The target was a DUF2170 domain-containing protein from Rhodanobacteraceae.

Target sequence: MTNRKAPSAGAARQKAFRERMSGLGMTIPRIYMTEDEQAMVREFLRHARGEHTEQLLAGMDFASVHEKWSAPRLCEALAAHAGTHGELREVRLEGLPPAIGLSLARYGKLPARLTVGDEEIFATTVLCTKGAVKSAARFNEACLRLGPTLPLSNVGLVGDDYILFGQLSAHAPLANIVEELDVLGRNAVRAHEELAALIR

Starting nanobody (VHH), numbered sequentially like the target: EVQLVESGGGLVQPGGSLTLSCAASGSSSKPLYMAWYRQAPGKKRELVAGIYLLGYAEYADSVKGRFTISRDNAKNSVYLQMNSLRAEDTAVYYCAVALLDDPPVEHWGQGTLVTVSS

Backbone model:
């Protein structure tokens, strides 16, 4: 251990750091990772341990912490996605509290709305109002029978609006949110086909 | 071949009313979305109002409260009731449809001129 003329200060500091980490029950895993994976691990640890801890873990890689979406952050992510992909259009914040409005370009520019709660993302599109239906009793039964046949979507009634909706975790990856919007659009087309005869 | 037949345009005094109509024919698919767009000289075409097969309607902010869109699904027709017309409503009005089996609005009428002038 001795001897290490000039560089011994750096080596001693690193040894002390490793001993302190071991005393906290920490070890360095032996895992090969890409640079992107390392960035994700570093970010994960940063959030899990607080900002000041990560500066003490020199040499450790970071991971992305899986953060809860906010409506502004998700809106920016969806708008960036729309800039390179054509299936989502007119992505914007709207309302108070803020929600995300957008257009499902592949499905007749069907408007959709996302709200971001504490634990969930709620994606909706309005089908019709109660005033548009011939018989509420028959329409409601048709909606109940239709719902189980719609993958990842359901029909609901909120106030006077019949809506089609889907729900995701507020921590869902962007790719899952984009897929849910596509599913919502496909199911909305089916719902329009199935329910058209029950409209005045 | 989808055909869109527009009618109801014309000259009207400020504060007056017009009803535009458009009938879609020549398709085996029902129109999912029927809409009215307008284009004034030197301006981009803009959405005025649109309505979905199940009756959900949307309006441009500039026409809310003055214009009403409706549709008759048996006739595949869409109507725009325009009330309290203003000079800035002067434009060529276009009927547009998107079919159930097609992505975005892809069928357009030839347009009908609405002129609001004293």
């Amino acid at each position: 251990m001795t001897n290490r003329k000039a560089p011994s200060a750096g080596a001693a500091r690193q040894k002390a750091f490793r001993e302190r980490m071991s005393g906290l029950g920490m070890t360095i895993p032996r895992i090969y990772m890409t640079e992107d994976e390392q960035a994700m691990v570093r970010e994960f640890l940063r959030h899990a341990r607080g900002e000041h801890t990560e500066q003490l873990l020199a040499g450790m890689d970071f991971a992305s912490v899986h953060e809860k979406w906010s409506a502004p952050r998700l809106c920016e992510a969806l708008a960036a996605h729309a800039g390179t992909h054509g299936e989502l259009r007119e992505v914007r914040l709207e309302g108070l509290p803020p929600a995300i409005g957008l257009s499902l370009a592949r499905y007749g520019k069907l408007p959709a709305r996302l709200t971001v709660g504490d634990e969930e993302i709620f994606a909706t599109t309005v089908l019709c109002t109660k005033g548009a239906v011939k018989s509420a009793a028959r329409f409601n039964e048709a909606c109940l029978r239709l719902g189980p046949t719609l993958p990842l979507s359901n029909v609901g009634l909120v106030g006077d609006d019949y809506i089609l909706f889907g729900q995701l975790s507020a921590h869902a990856p962007l790719a899952n949110i984009v897929e849910e919007l596509d599913v919502l659009g496909r199911n909305a087309v089916r719902a329009h086909e199935e329910l058209a005869a029950l409209i005045r | 071949e989808v055909q869109l037949v527009e009618s109801g345009g014309g000259l009207v005094q400020p504060g007056g009313s017009l009803t535009l109509s458009c009938a879609a024919s020549g398709s085996s698919s029902k129109p999912l979305y029927m809409a009215w767009y307008r284009q004034a000289p030197g301006k981009k075409r803009e959405l005025v109002a649109g309505i979905y097969l199940l009756g959900y309607a949307e309006y441009a902010d500039s026409v809310k409260g003055r214009f009403t869109i409706s549709r008759d699904n048996a006739k595949n027709s869409v109507y725009l009731q325009m009330n309290s017309l203003r000079a800035e409503d002067t434009a060529v009005y276009y009927c547009a449809v998107a079919l159930l089996d097609d992505p975005p609005v892809e069928h357009w009428g030839q347009g009908t001129l609405v002129t609001v002038s004293s």

All structures and outcomes here were computed by a prediction model, not measured, and real binding may differ.

The first design carried L53I in the binder's CDR2 and was less likely to bind than the start, by the model. Neither version could be placed reliably on the target, so no contact explained the drop. The start remained the working design.

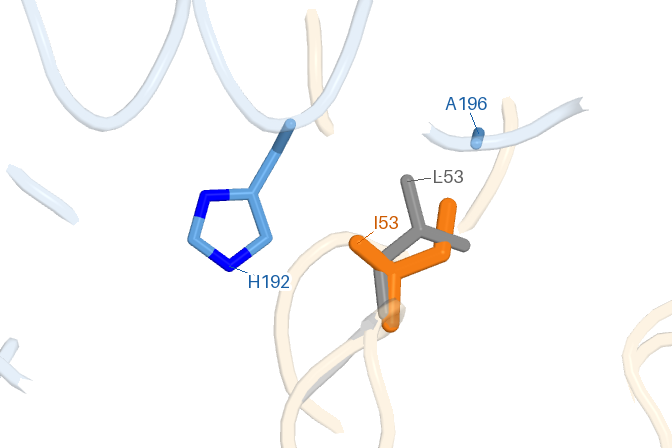
L53I is shown near target His192 and Ala196, with the old side chain in gray, the new one in orange and target residues in blue. In every panel, a dashed line is a polar contact in that particular model; some don't hold up in repeat predictions, and the text doesn't count them.

Y33L+G55L, in CDR1 and CDR2, made binding far more likely in the model, which now settled on a pose. Binder Leu55 lay against target Ala132 and Ile199, offering a nonpolar surface that glycine lacks, while binder Leu33 only grazed target Gly108. The gain could have come from the added packing, the removal of a bulky tyrosine, or both. The pair was carried forward in the new working design.

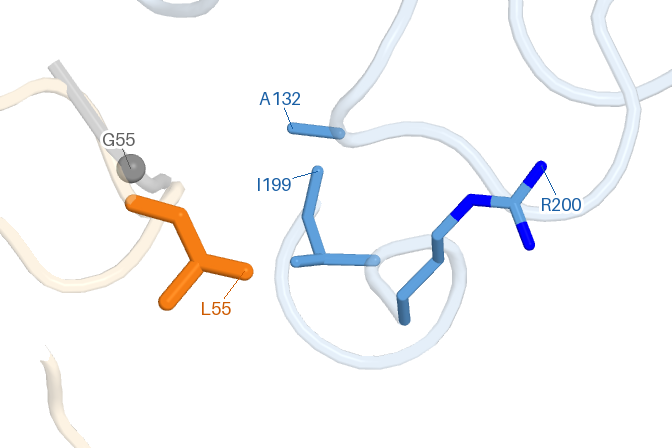
G55L is shown with target Ala132, Ile199 and Arg200.

With Y56T in CDR2, the predicted chance of binding was about the same. Binder Tyr56 had rested on Val126 in a target strand, whereas threonine formed a hydrogen bond to the backbone of target Leu127. One interaction may have made up for the other, and the working design kept its tyrosine.

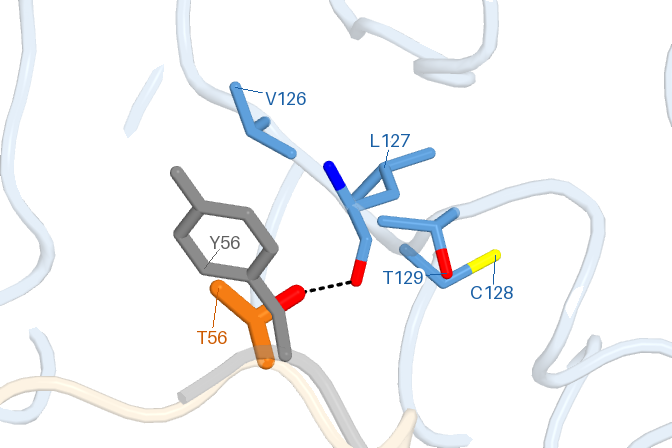
Y56T is shown beside target Val126, Leu127, Cys128 and Thr129.

The model rated L33K+L54N far less likely to bind and could no longer place the binder with confidence. Binder Leu54 had occupied a largely nonpolar patch made of target Leu127, His192, Leu195, Ala196 and Ile199, probably a poor setting for asparagine. Lysine meanwhile put a charge where binder Leu33 had brushed target Gly108. Either swap could have done the damage, and neither was kept.

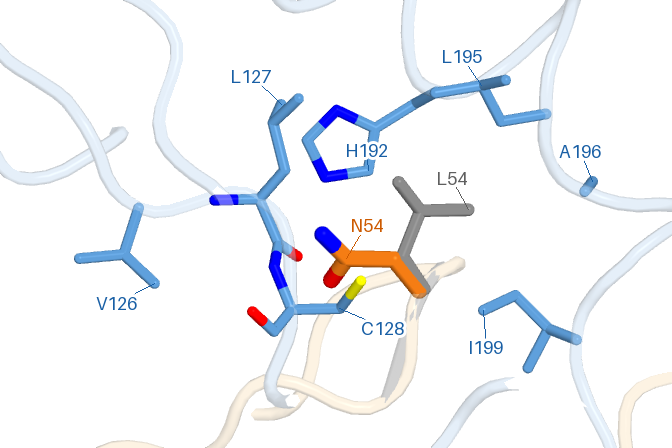
L54N is laid onto the earlier design's pose, among target Val126, Leu127, Cys128, His192, Leu195, Ala196 and Ile199.

L54Q alone left the design far less likely to bind, by the model. The packing of binder Leu54 between the target's strand and helix gave way to an uncertain pose. Glutamine is not far from leucine in size, which suggested that the cost lay in burying a polar amide among nonpolar side chains. Leucine stayed.

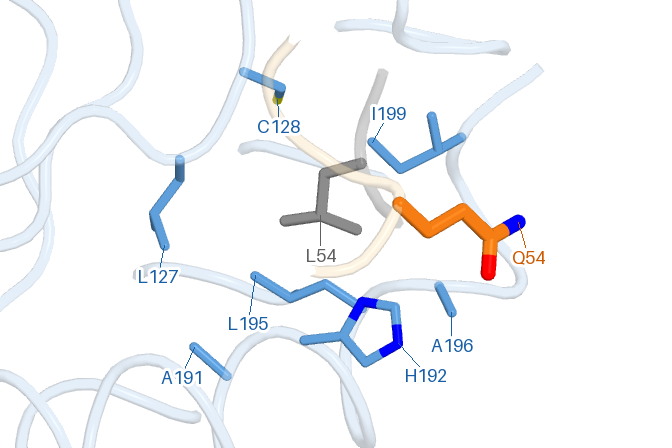
L54Q is shown among target Leu127, Cys128, Ala191, His192, Leu195, Ala196 and Ile199.

L32M+L53F made little difference to the modelled likelihood of binding. In CDR1, binder Met32 kept leucine's contact with target His192 and also reached Gly108, Leu110 and Val189. Binder Phe53 covered target His192 and Ala196, as leucine had. Elsewhere, binder Leu33 and Ala98 gained packing on target Lys109, and Ala98 also on Gly108. However, binder Tyr52 lost its hydrogen bonds to the backbone of target Gly108 and Leu110, and binder Glu58 left target Pro111. Gains and losses may have cancelled, and the swaps were not adopted.

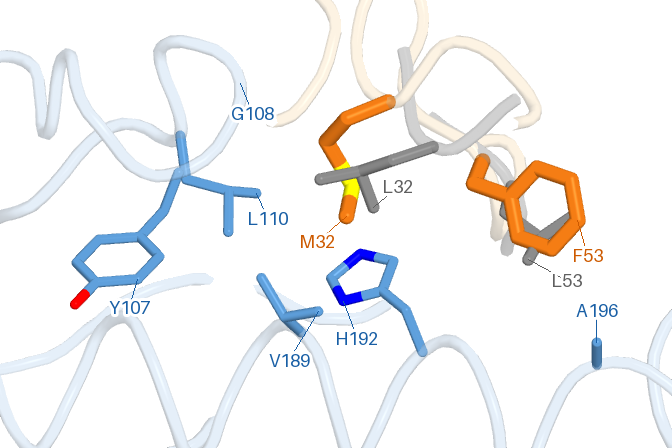
L32M+L53F is shown with target Tyr107, Gly108, Leu110, Val189, His192 and Ala196.

A design with L33F+L53F came out far less likely to bind in the prediction. No dependable pose remained to compare with the leucines' contacts at target Gly108, His192 and Ala196. Because binder Phe53 had been tolerated alongside Met32, suspicion fell on Phe33, whose ring might not fit so close to the target loop, although that swap was not tested alone. Both leucines were retained.

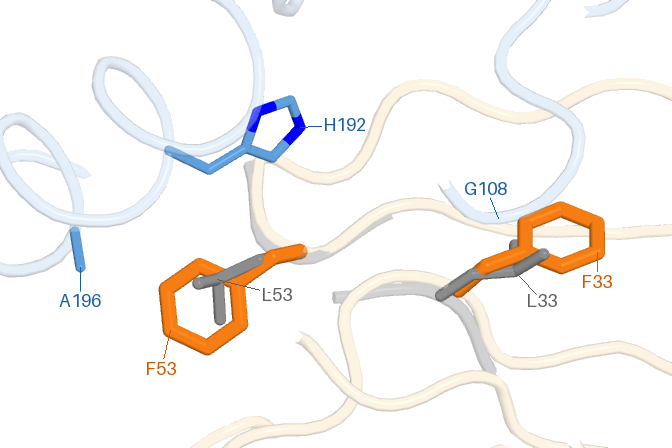
L33F+L53F is shown near target Gly108, His192 and Ala196.

E58I, in CDR2, was more likely to bind, by the model. Binder Glu58 had leaned on target Pro111, and isoleucine made only glancing contact there, so the contacts did not explain the improvement. Removing a charge beside the nonpolar proline ring was one possible reason. The swap joined Y33L+G55L in the working design.

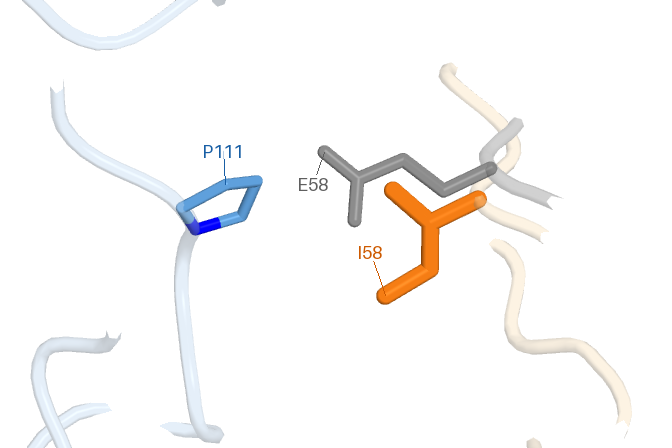
E58I is shown next to target Pro111.

After L54F, predicted binding became far less likely. Where binder Leu54 had nestled between target Leu127 and the helix bearing His192, phenylalanine yielded no trustworthy arrangement. Taken with L54Q, this suggested that the patch needed a particular size and shape as well as nonpolar character. The working design was unchanged.

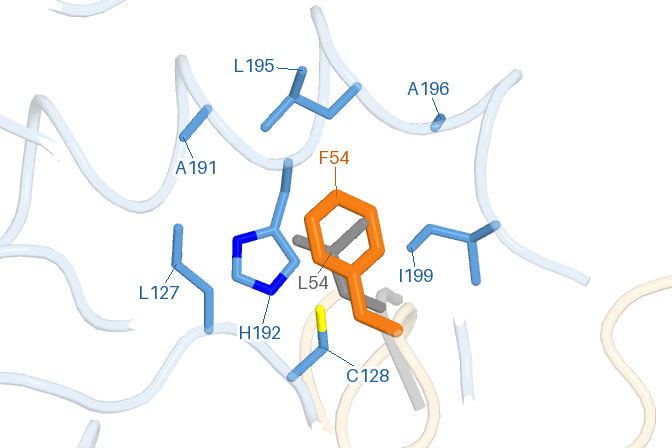
L54F is shown among target Leu127, Cys128, Ala191, His192, Leu195, Ala196 and Ile199.

On its own, L32M was about as likely to bind as the working design, according to the model. Methionine added target Leu110 and Val189 to leucine's contact with His192. Binder Leu33, Tyr37 and Ile58 also gained packing against target Gly108, Lys109 and Pro111, respectively. The broader contact brought no clear predicted benefit, and the swap was set aside.

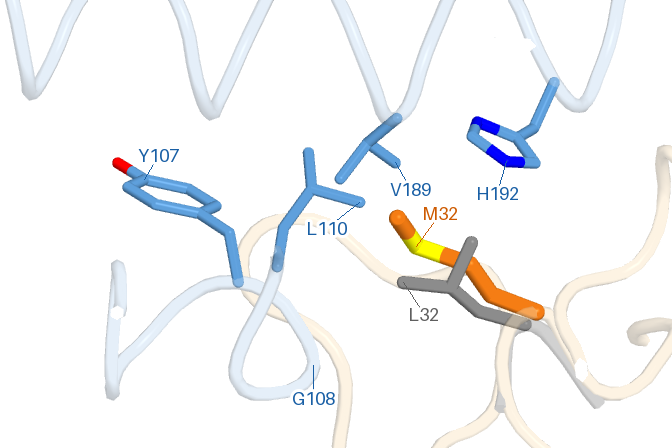
L32M is shown with target Tyr107, Gly108, Leu110, Val189 and His192.

L33N+A98N, spanning CDR1 and CDR3, sharply lowered the computed likelihood of binding. Binder Leu33 and Ala98 had only skimmed target Gly108. Both asparagines pressed against it, and Asn33 hydrogen-bonded to its backbone. The pose shifted, adding a hydrogen bond from the backbone of binder Leu53 to target His192 and packing between binder Glu106 and target Lys109. At the same time, binder Tyr52 lost its bonds to the backbone of target Gly108 and Leu110, and binder Leu53 came away from target Ala196. The new contacts seemed a poor trade for the old, though neither swap could be blamed individually. Both were dropped.

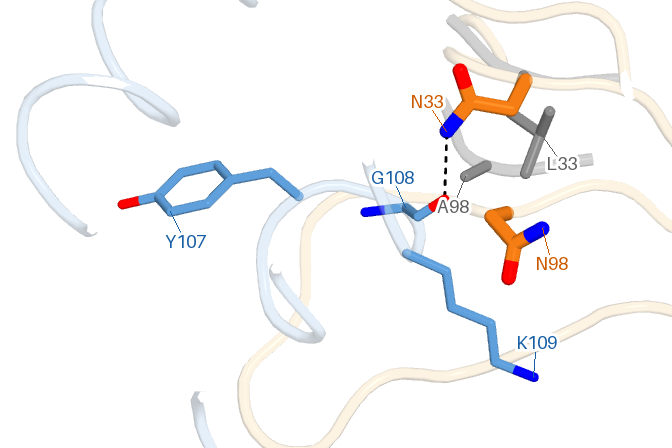
L33N+A98N is shown beside target Tyr107, Gly108 and Lys109.

Y56L left the model's outlook for binding essentially unchanged. Leucine sat against target Val126 just as binder Tyr56 had. Together with Y56T, this implied that the position did not need an aromatic ring. The working design still kept tyrosine.

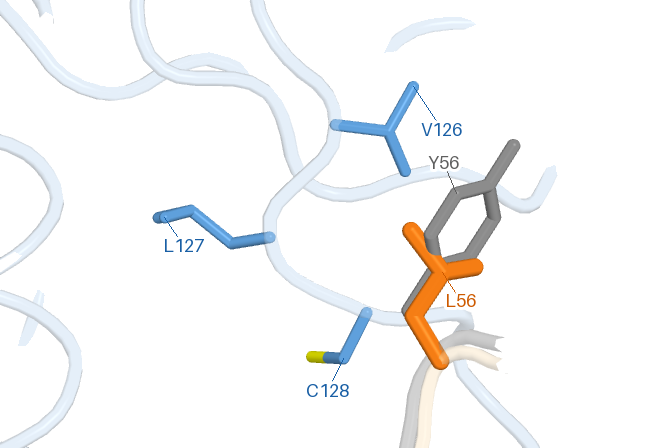
L56 replaces Y56 in this view of Y56L with target Val126, Leu127 and Cys128.

The CDR2 swap Y52V produced a design far less likely to bind, by the model. Binder Tyr52 had hydrogen-bonded to the backbone of target Gly108, Lys109 and Leu110 while lying against Leu110 and Pro111. With valine, the binder's placement became uncertain. A short side chain without a hydroxyl presumably could supply neither the reach nor the bonds, and the swap was rejected.

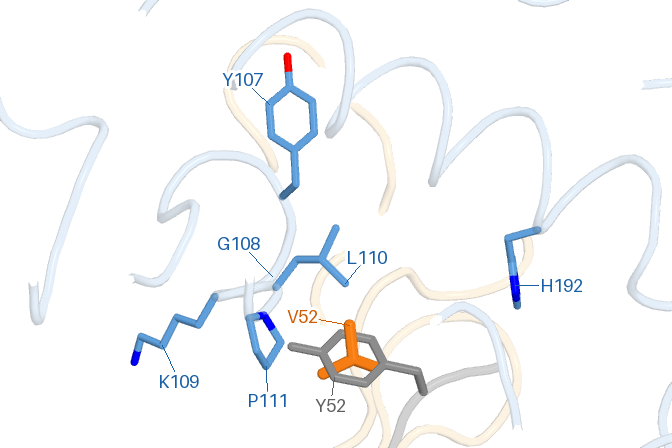
Y52V is shown with target Tyr107, Gly108, Lys109, Leu110, Pro111 and His192.

With P104G in CDR3, the model found binding more likely. Binder Pro104 had packed against target Tyr107 and Val189, whereas glycine made a backbone-to-backbone hydrogen bond with target Arg106. Neighbouring binder Pro103 took over the packing on Tyr107 and Val189 and gained its own backbone bond to target Gly108, while binder Leu100 lost contact with Val189. Glycine has the flexibility and backbone NH that proline lacks, which probably let CDR3 line up with the target loop. The working design took on this swap.

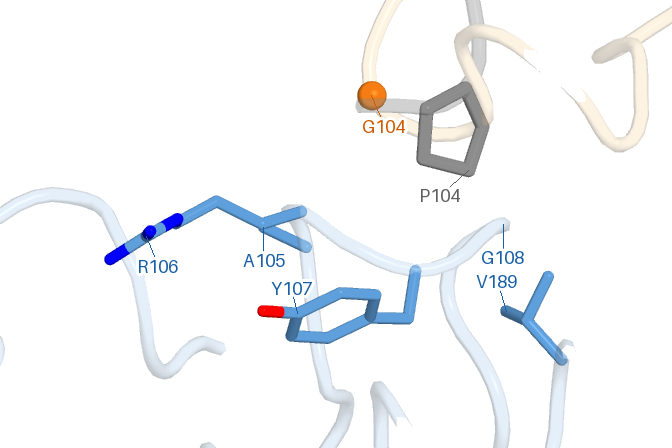
P104G is shown with target Ala105, Arg106, Tyr107, Gly108 and Val189.

L33G made the design far less likely to bind in the model. The light touch of binder Leu33 on target Gly108 disappeared, and glycine held no lasting contact. Binder Leu32 moved from target His192 to Tyr107, and binder Leu53 picked up target Leu110 and Leu127. Hydrogen bonds were lost from binder Tyr37 to target Lys109 and from binder Tyr52 to the backbone of target Gly108. Leu33 therefore appeared to matter by holding its neighbours in place, and it was retained.

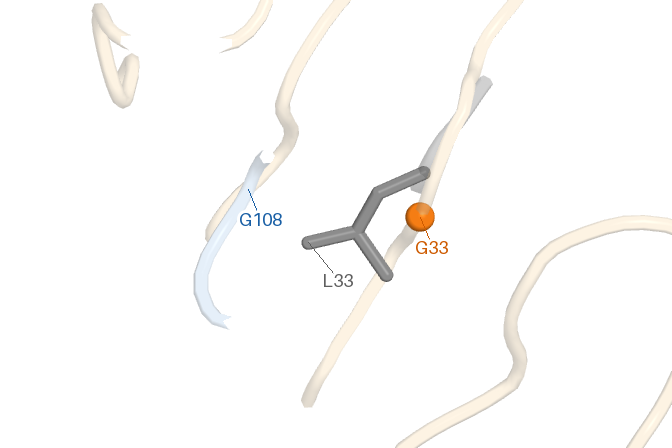
L33G is shown near target Gly108.

For L32F+Y56F, the predicted likelihood of binding stayed roughly level. Binder Phe32 reached target Gly108 and Val189 in addition to His192, and binder Phe56 preserved tyrosine's contact with target Val126. Binder Leu33 and Ile58 also settled more closely on target Gly108 and Pro111, respectively. The result agreed with the tolerance seen earlier at both swapped positions, and neither swap was taken forward.

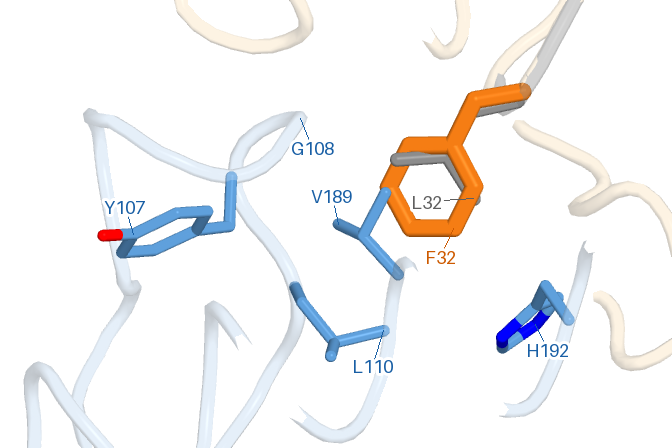
L32F is shown with target Tyr107, Gly108, Leu110, Val189 and His192.

Y52I was far less likely to bind, by the model. The hydrogen bonds and packing of binder Tyr52 along target Gly108 to Pro111 were replaced by a pose too uncertain to interpret. Like valine, isoleucine offered only a branched hydrocarbon, suggesting that nonpolar character was not enough here. Tyrosine stayed.

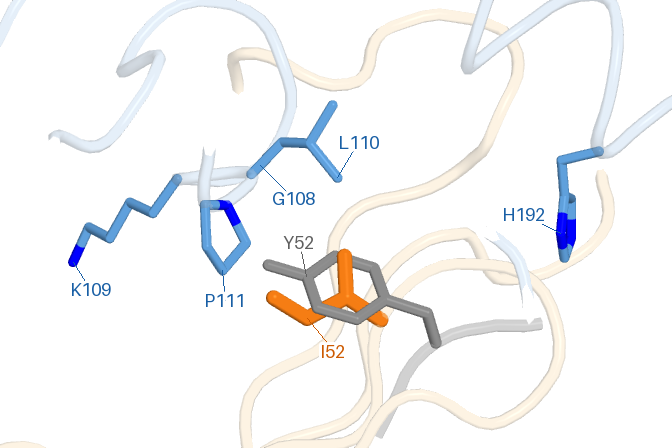
Y52I is shown with target Gly108, Lys109, Leu110, Pro111 and His192.

The best design overall carried Y33L+G55L+E58I+P104G. By the model, it was far more likely to bind than the start, and its interface was predicted with confidence.

Final sequence: EVQLVESGGGLVQPGGSLTLSCAASGSSSKPLLMAWYRQAPGKKRELVAGIYLLLYAIYADSVKGRFTISRDNAKNSVYLQMNSLRAEDTAVYYCAVALLDDPGVEHWGQGTLVTVSS

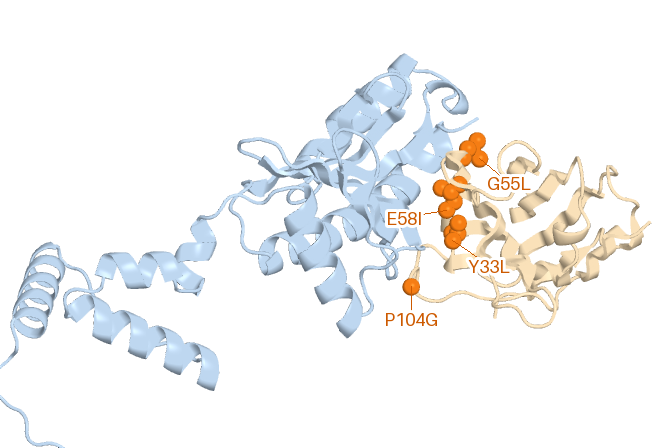
The whole final complex is shown with the target in pale blue, the binder in pale orange and the side chains that differ from the start as orange spheres.

The predictions favored a binder that covered the target's nonpolar surface with CDR2 leucines. Binder Leu54 filled the patch of target Leu127, His192, Leu195, Ala196 and Ile199. It was flanked by binder Leu53 on target His192 and Ala196, and by binder Leu55 on target Ala132 and Ile199. They also favored hydrogen bonds to the target backbone between Arg106 and Leu110, supplied by tyrosine at binder position 52 and by the backbone of binder Pro103 and Gly104. Leucine was preferred at binder position 33, and isoleucine over glutamate at 58, although both made little direct contact.

Around this core, target Lys109 took a hydrogen bond from binder framework residue Tyr37 and a salt bridge from binder Glu106, and binder Leu100 rested on target Glu193, but these binder positions were never varied. Binder position 32 accepted larger nonpolar side chains and position 56 accepted threonine, leucine or phenylalanine, all without clear gain.

The predictions argued against a polar or aromatic residue at binder position 54, a short branched one at 52, and glycine at 33. Aromatic, charged and polar residues at 33 also fared badly, though only in designs that differed elsewhere too. Added contacts were a poor guide by themselves, and no design that gave up hydrogen bonds from binder Tyr52 was predicted more likely to bind.